Target, dTTP/UTP pyrophosphatase from Alcaligenaceae: MMTPPFIYLASASPRRHELLKQIEVHHEVLRVPEADEGEDEPIFPGEAPADYVVRTAREKAQRALSYLQASTHTIEIRPILAADTCVILNGQVIDKAHSDHDVRQSLQILSGQEHEVHTHLVLITPQHTLERSSINKLRMRKLSDAEIEHYVRSGEGIGKAGGYAIQGLGAMLIERLEGSFTGVVGLPLSDTWELLKTLKAQ

Starting nanobody, numbered sequentially along the chain: QVQLVESGGGLVQPGGSLRLSCVASGFTVSRYRMNWFRQAPGKEREFVAGVSRGGGFTYYADSVKGRFTVSRDDAKNTVYLQMNSLKPEDTGVYYCKRSRNSERPDLWGQGTQVTVSS

The predicted pose of the binder on its target:
Amino acid sequence: MMTPPFIYLASASPRRHELLKQIEVHHEVLRVPEADEGEDEPIFPGEAPADYVVRTAREKAQRALSYLQASTHTIEIRPILAADTCVILNGQVIDKAHSDHDVRQSLQILSGQEHEVHTHLVLITPQHTLERSSINKLRMRKLSDAEIEHYVRSGEGIGKAGGYAIQGLGAMLIERLEGSFTGVVGLPLSDTWELLKTLKAQ
Amino acid sequence: QVQLVESGGGLVQPGGSLRLSCVASGFTVSRYRMNWFRQAPGKEREFVAGVSRGGGFTYYADSVKGRFTVSRDDAKNTVYLQMNSLKPEDTGVYYCKRSRNSERPDLWGQGTQVTVSS
């Protein structure tokens, strides 16, 4: 029976922390200083959303590894798990919501449409980089203005890619999901387990 | 110095057009959702239009939908608002806003006056 290694989680997402606890992976949240411009990376001209999410997850992982290596006098080197999640509609990234206004806007454009949720995982050490993409298809039900305002008032969508979370109140928004439920939440646990198993076999 | 500077406002007759510009300095707009708000005398600021990072989505208040077009040129660190078919009720001070994220608060410009009057 595989015992997962003790790892760092390079993510501020409480959902990813809870998901790792759900599969009993011992970990510590590694808080990496952010760039001066904030958390969101630019989308490059012509960059496909799938490439964007891969690039940003890789950058997050590499920043965490560099930070850890620069801090070895006080912080032990361990495997680092990083991830990034994007909501994609009609080939375009929907920004993370930071306010009620953002949540309202996101739900207005997602309403009644199919969209994708991509989560890219990077498990990195000084010697290895392992990666996996979780690609999920969702259908959001057509929403009335009253339903949108009901969700906005909950505050649940703030801090979320696409302005919503599929757990909790946001479960009422989603008519159909094809893919990994935990991948949509923010950390595909089956893929995470497989990456940890692969790293252990190294 | 981190700032947003709006320009292009003025006096225009009903049915006319104006194009507003918002130039950012001290930071890179490409990392942010950008918005236009307006404020008539004695009223609260109201949302007018917004554009997502990369320009993939645009958002409009119902009162301006079909008449106004928001855009961004990240290479020039600039956001635009094209206002067509202007009405007297569009009169007000127009503000450019860099939307907050988890680490940076909202940033507002100083505003540019738009007056629609015959």

All structures and binding outcomes were computed predictions, not laboratory measurements.

## Round 1

The binder variant with Arg100 to His and Ser102 to Gly was predicted to perform worse than the starting design, which remained the template. Ser102 had hydrogen-bonded to target Glu39, and glycine has no hydroxyl to offer that carboxylate. New backbone hydrogen bonds from binder Gly102 and Asn101 to target His98 apparently did not compensate. Either residue at position 100 only grazed His98.

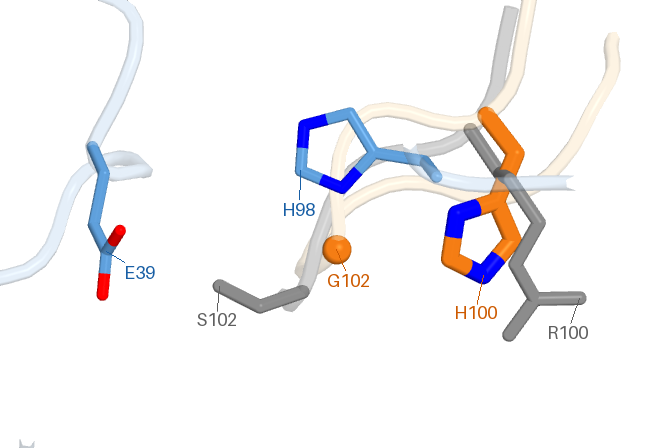
Ser102 to Gly and Arg100 to His, with old side chains in gray, new ones in orange, and target Glu39 and His98 in blue. Dashes in these pictures mark polar contacts in a single prediction; some don't hold up in repeat predictions, and the text doesn't count them.

## Round 2

Tyr32 to Phe with Arg53 to Trp gave what was expected to be a far worse binder, with no reliable binding mode. Binder Arg53 had formed a salt bridge with target Asp95 and hydrogen bonds to target Tyr52 and the Glu41 backbone, while binder Tyr32 had bonded to the target Glu37 backbone. Removing both the charge and the hydroxyl probably undermined this polar network.

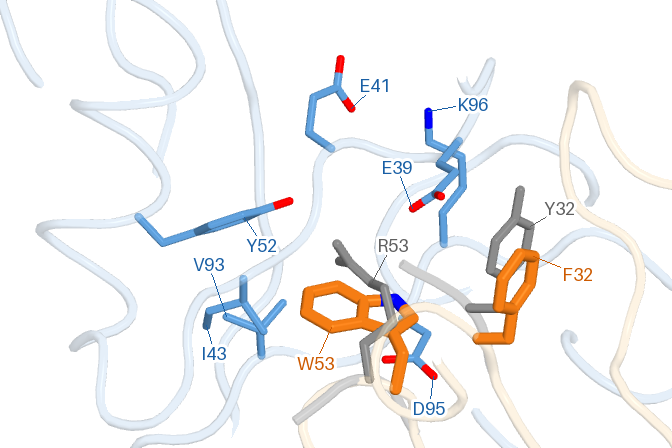
Arg53 to Trp and Tyr32 to Phe, with target Glu41, Tyr52 and Asp95.

## Round 3

After Arg31 to Lys and Tyr59 to Ser, the modelled interface was far less stable, and the binder's placement was uncertain. Arg31 had paired with target Glu41, bonded to the Asp40 backbone and rested against Glu37 and Pro42. Lysine keeps the charge but is shorter and offers fewer hydrogen bonds. Serine lacks the ring that had covered target Gln105 and Ile109. Either loss could have been responsible.

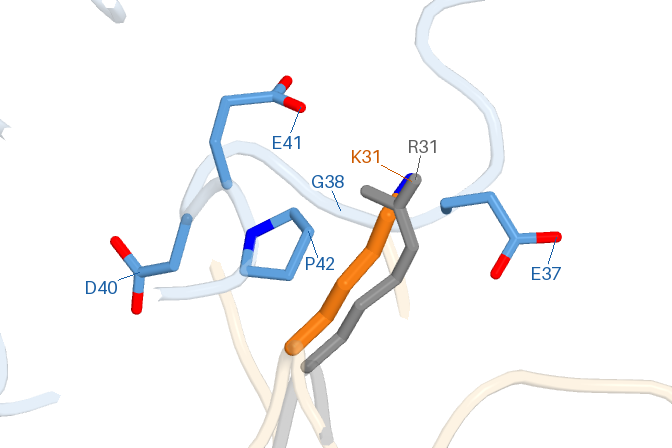
Arg31 to Lys, with target Glu37, Asp40, Glu41 and Pro42.

## Round 4

Together, Arg31 to Tyr, Arg53 to Tyr and Asn101 to Gln were predicted to be highly detrimental to binding. No dependable complex emerged. Neutral tyrosines could not replace the salt bridges to target Glu41 and Asp95, a likely cost on this acidic surface. The effect of lengthening binder Asn101, which had leaned on target His98, could not be separated.

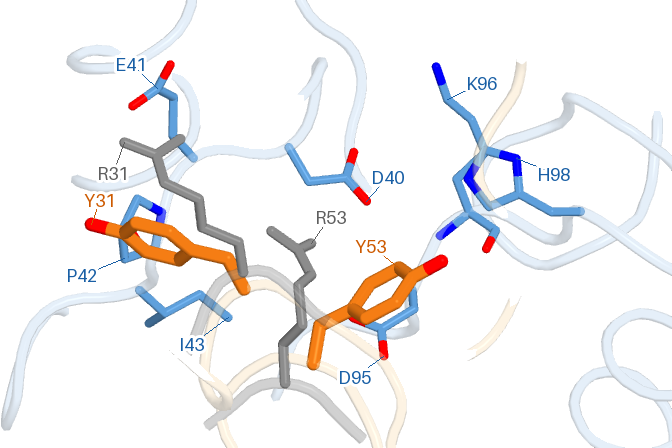
Arg53 to Tyr and Arg31 to Tyr, overlaid on the template pose, with target Asp40, Glu41 and Asp95.

## Round 5

Arg31 to Lys, Tyr32 to Phe and Ser52 to Tyr greatly diminished predicted affinity and left the binding mode unresolved. The first two substitutions altered neighbouring binder residues that had both held target Glu37, possibly loosening that loop. Binder Ser52 had only brushed target Asp95, and whether tyrosine suited the position remained unknown.

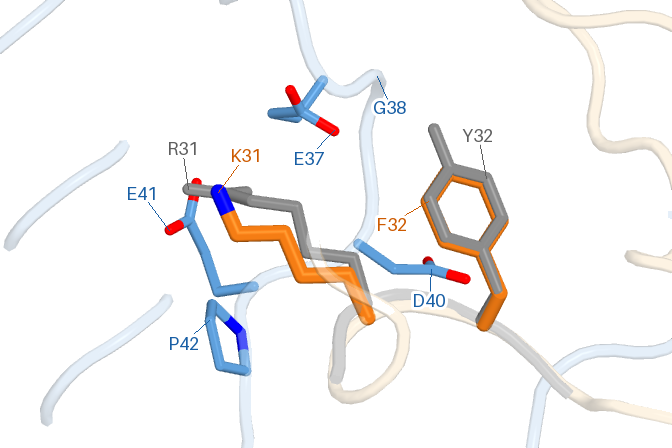
Arg31 to Lys and Tyr32 to Phe, overlaid on the template pose, with target Glu37, Asp40 and Glu41.

## Round 6

Carrying Arg53 to Tyr, Tyr59 to Lys and Arg100 to His, the binder was severely impaired in modelled binding and could not be placed reliably. The charge facing target Asp95 was again removed, and a flexible, charged chain replaced the ring against target Ile109. Both seemed likelier causes than the change at binder Arg100, which had scarcely met the target.

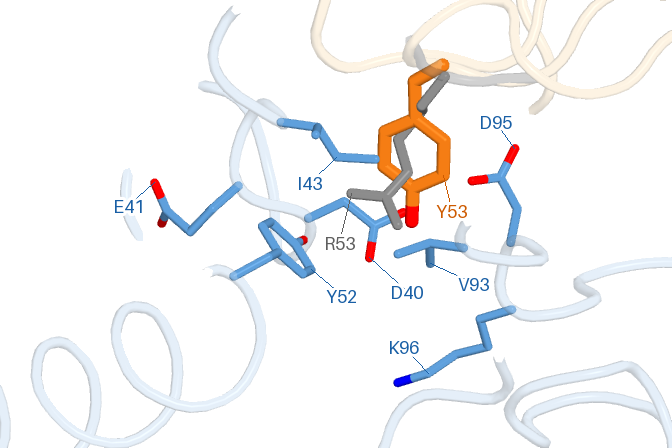
Arg53 to Tyr, overlaid on the template pose, with target Glu41, Tyr52 and Asp95.

## Round 7

The variant with Arg53 to Tyr, Arg100 to Leu and Arg104 to Tyr was predicted to perform far worse than the template. Its orientation was uncertain. Binder Arg104 had hydrogen-bonded to the target Asp36 backbone, and Arg53 had anchored target Asp95. Removing three positive charges probably also weakened attraction to the acidic loops.

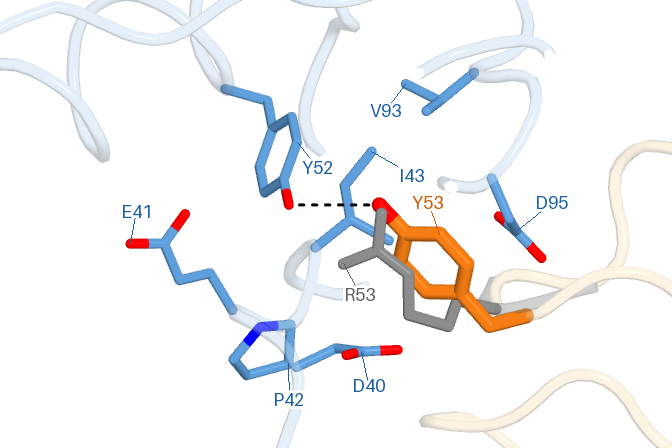
Arg53 to Tyr, with target Asp40, Glu41, Tyr52 and Asp95.

## Round 8

Phe57 to Arg with Asn101 to His yielded a much poorer predicted binder, without a trustworthy pose. Binder Phe57 had lain on a largely hydrophobic patch of target Leu89, Gln92, Val93, Ile94 and Ile109, where burying a charge would probably be costly. Replacing the asparagine beside target His98 may also have contributed.

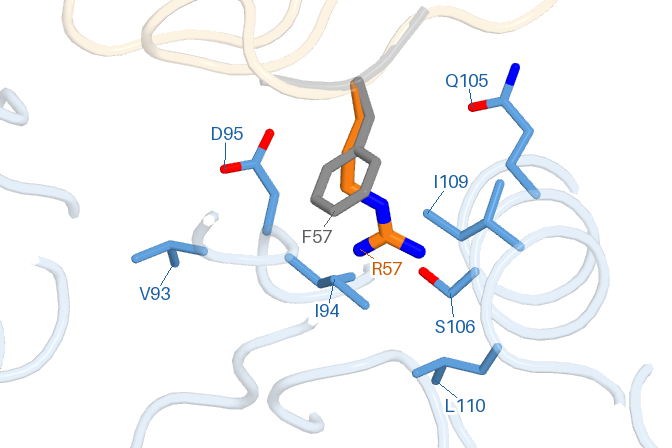
Phe57 to Arg, overlaid on the template pose, with target Val93, Ile94 and Ile109.

## Round 9

After Ser30 to Ala and Tyr59 to Phe, the modelled interface was more stable, and this variant became the template. Binder Phe59 covered target Gln105 and Ile109 as tyrosine had, and Ala30, like serine, only skimmed target Pro42. Shedding hydroxyls near nonpolar side chains may have eased burial, but the unchanged contacts did not explain the gain.

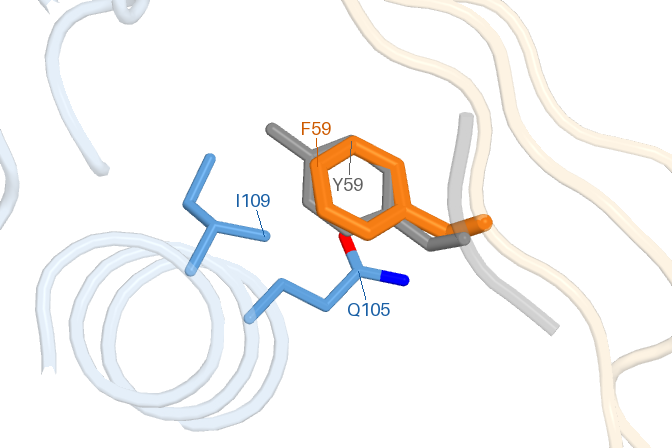
Tyr59 to Phe, with target Gln105 and Ile109.

## Round 10

Applied to the new template, Arg31 to Thr, Phe57 to Trp and Glu103 to Asp were predicted to be strongly detrimental. The complex was poorly defined. Threonine could not keep the salt bridges that Arg31 made here with target Glu37 and Glu41, and tryptophan may have crowded the patch around target Ile94. Aspartate retained a negative charge at a position that had lain near target Glu34.

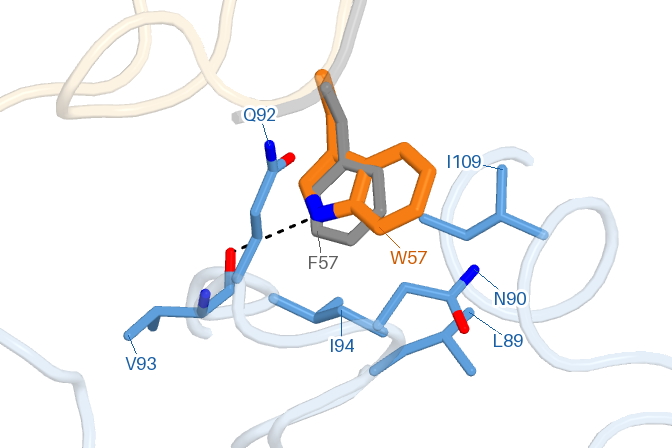
Phe57 to Trp, with target Leu89, Gln92, Ile94 and Ile109.

## Round 11

Ser52 to Ala, Phe59 to His and Glu103 to Val sharply reduced computed affinity, leaving no credible pose. Histidine is more polar than phenylalanine and may have suited target Ile109 poorly. Binder Ser52 had made little contact, and any benefit from removing the like charge near target Glu34 was apparently outweighed.

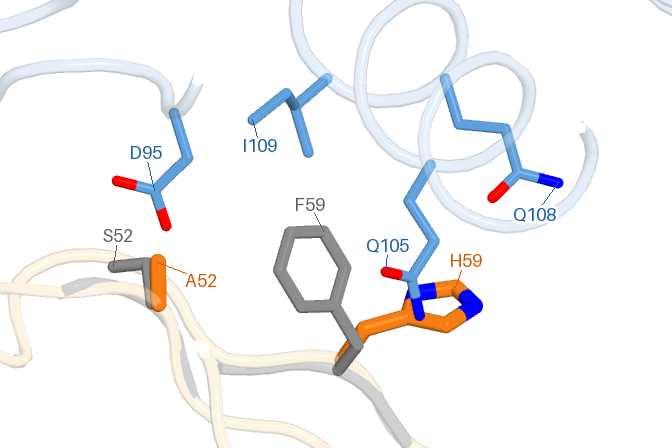
Phe59 to His and Ser52 to Ala, overlaid on the template pose, with target Asp95, Gln105 and Ile109.

## Round 12

With Phe27 to Arg and Phe57 to His, the binder was greatly impaired in predicted binding. His57 kept most of the phenylalanine's packing, losing target Val93 but hydrogen-bonding to the Gln92 backbone. Position 27, previously without steady contact, just reached target Asp36, and binder Arg33 and Asn35 gained hydrogen bonds to the target. These contacts did not account for so large a decline. Burial of a polar ring, or loss of Phe27's support for its own loop, may have contributed.

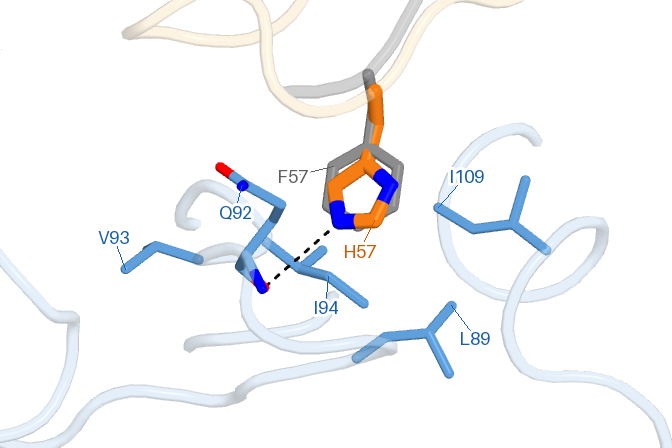
Phe57 to His, with target Leu89, Gln92, Val93, Ile94 and Ile109.

## Round 13

The variant combining Phe57 to Leu and Phe59 to Tyr was computed to perform far worse than the template. Binder Leu57 no longer reached target Leu89 or Val93, and the restored Tyr59 met target Gln105 but not Ile109. Thinner coverage of the hydrophobic patch was a plausible cause.

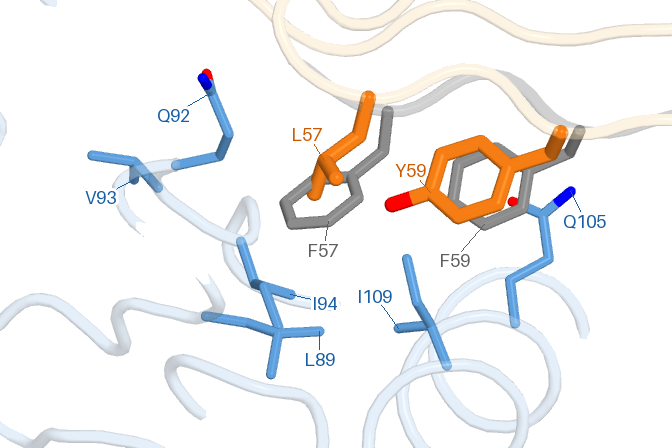
Phe57 to Leu and Phe59 to Tyr, with target Leu89, Val93, Gln105 and Ile109.

## Round 14

Arg33 to Lys with Glu103 to Pro produced a better predicted binder, which became the template. Lys33 kept the salt bridge to target Asp102 and the hydrogen bond to Gln105, but lost the bridge to Asp95. Pro103 hardly touched target Gly38, yet removed a carboxylate from beside target Glu34, probably relieving repulsion. Binder Asn101 also gained packing against target Gly38 and Asp40 and a hydrogen bond to the Glu39 backbone. Neither substitution was tested alone.

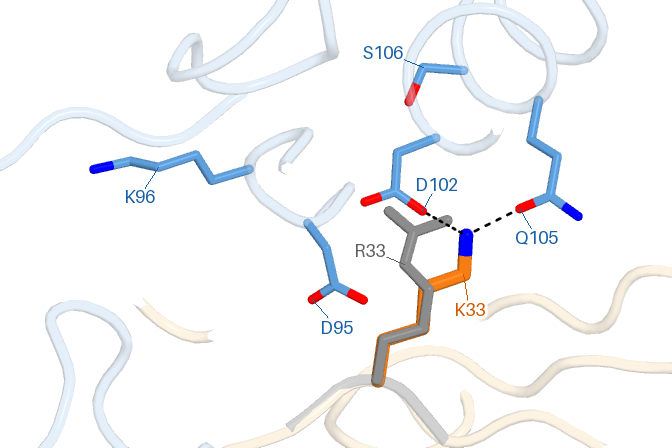
Arg33 to Lys, with target Asp95, Asp102 and Gln105.

## Round 15

After Gly54 to Asp and Arg104 to His, the interface was predicted to be far less stable, and its geometry was uncertain. The shorter, mostly neutral histidine may have missed the target Asp36 backbone that arginine had bonded. Binder Gly54 had lightly touched target Ile43, and aspartate there would restrict the backbone and add negative charge near an acidic loop.

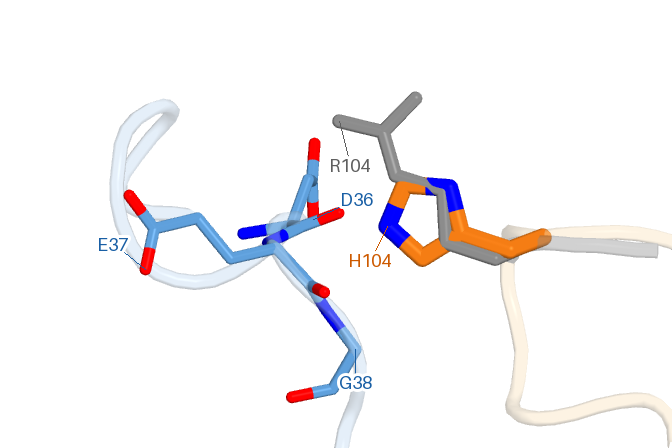
Arg104 to His, overlaid on the template pose, with target Asp36, Glu37 and Gly38.

## Round 16

Ser52 to Trp, Phe57 to Val and Pro103 to Ile were jointly predicted to benefit binding and were kept. Where serine had barely reached target Asp95, Trp52 lay against Ile94, Asp95, Gln105 and Ser106. Val57 retained only target Gln92, suggesting that the large ring at 52 took over part of the packing role of 57. Ile103 settled against target Gly38.

Binder Lys33 exchanged its hydrogen bond to target Gln105 for one to the Lys96 backbone and gained packing against Asp95 and Asp102. Binder Asn101 lost its contacts with target Gly38 and Glu39.

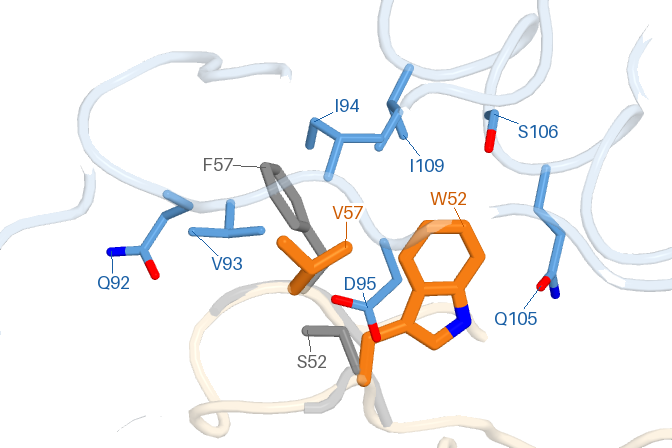
Phe57 to Val and Ser52 to Trp, with target Gln92, Ile94, Asp95, Gln105 and Ser106.

## Final design and target preferences

The best design carried Ala30, Lys33, Trp52, Val57, Phe59 and Ile103. It was predicted to bind far better than the starting nanobody, through a confidently modelled interface.

Final sequence: QVQLVESGGGLVQPGGSLRLSCVASGFTVARYKMNWFRQAPGKEREFVAGVWRGGGVTFYADSVKGRFTVSRDDAKNTVYLQMNSLKPEDTGVYYCKRSRNSIRPDLWGQGTQVTVSS

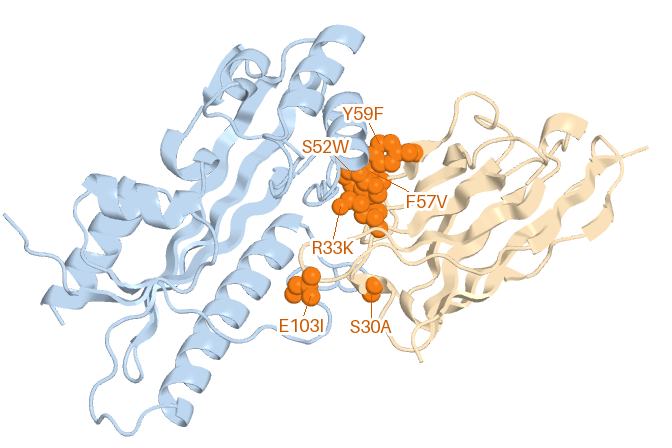
The final complex, with the target in pale blue, the binder in pale orange and side chains differing from the start as orange spheres.

The predictions favored positive charges and hydrogen-bond donors against the target's acidic surface, although substitutions always came in groups, so individual roles were inferred. Binder Arg31, Lys33 and Arg53 paired with target Glu41, Asp102 and Asp95, respectively. Binder Tyr32, Ser102 and Arg104 bonded along the target loop from Asp36 to Glu39, and an uncharged residue at binder position 103 appeared to suit the neighbourhood of target Glu34.

Around target Ile94, Gln105 and Ile109, the predictions favored hydrophobic rings: binder Phe59 with either Phe57 or, in the best design, Trp52 beside a small Val57. They disfavored variants that replaced Arg31, Arg53 or Arg104, removed the hydroxyl at 32 or 102, added an acid at 54, placed polar or charged residues at 57 or 59, or resized Phe57 while position 52 remained small.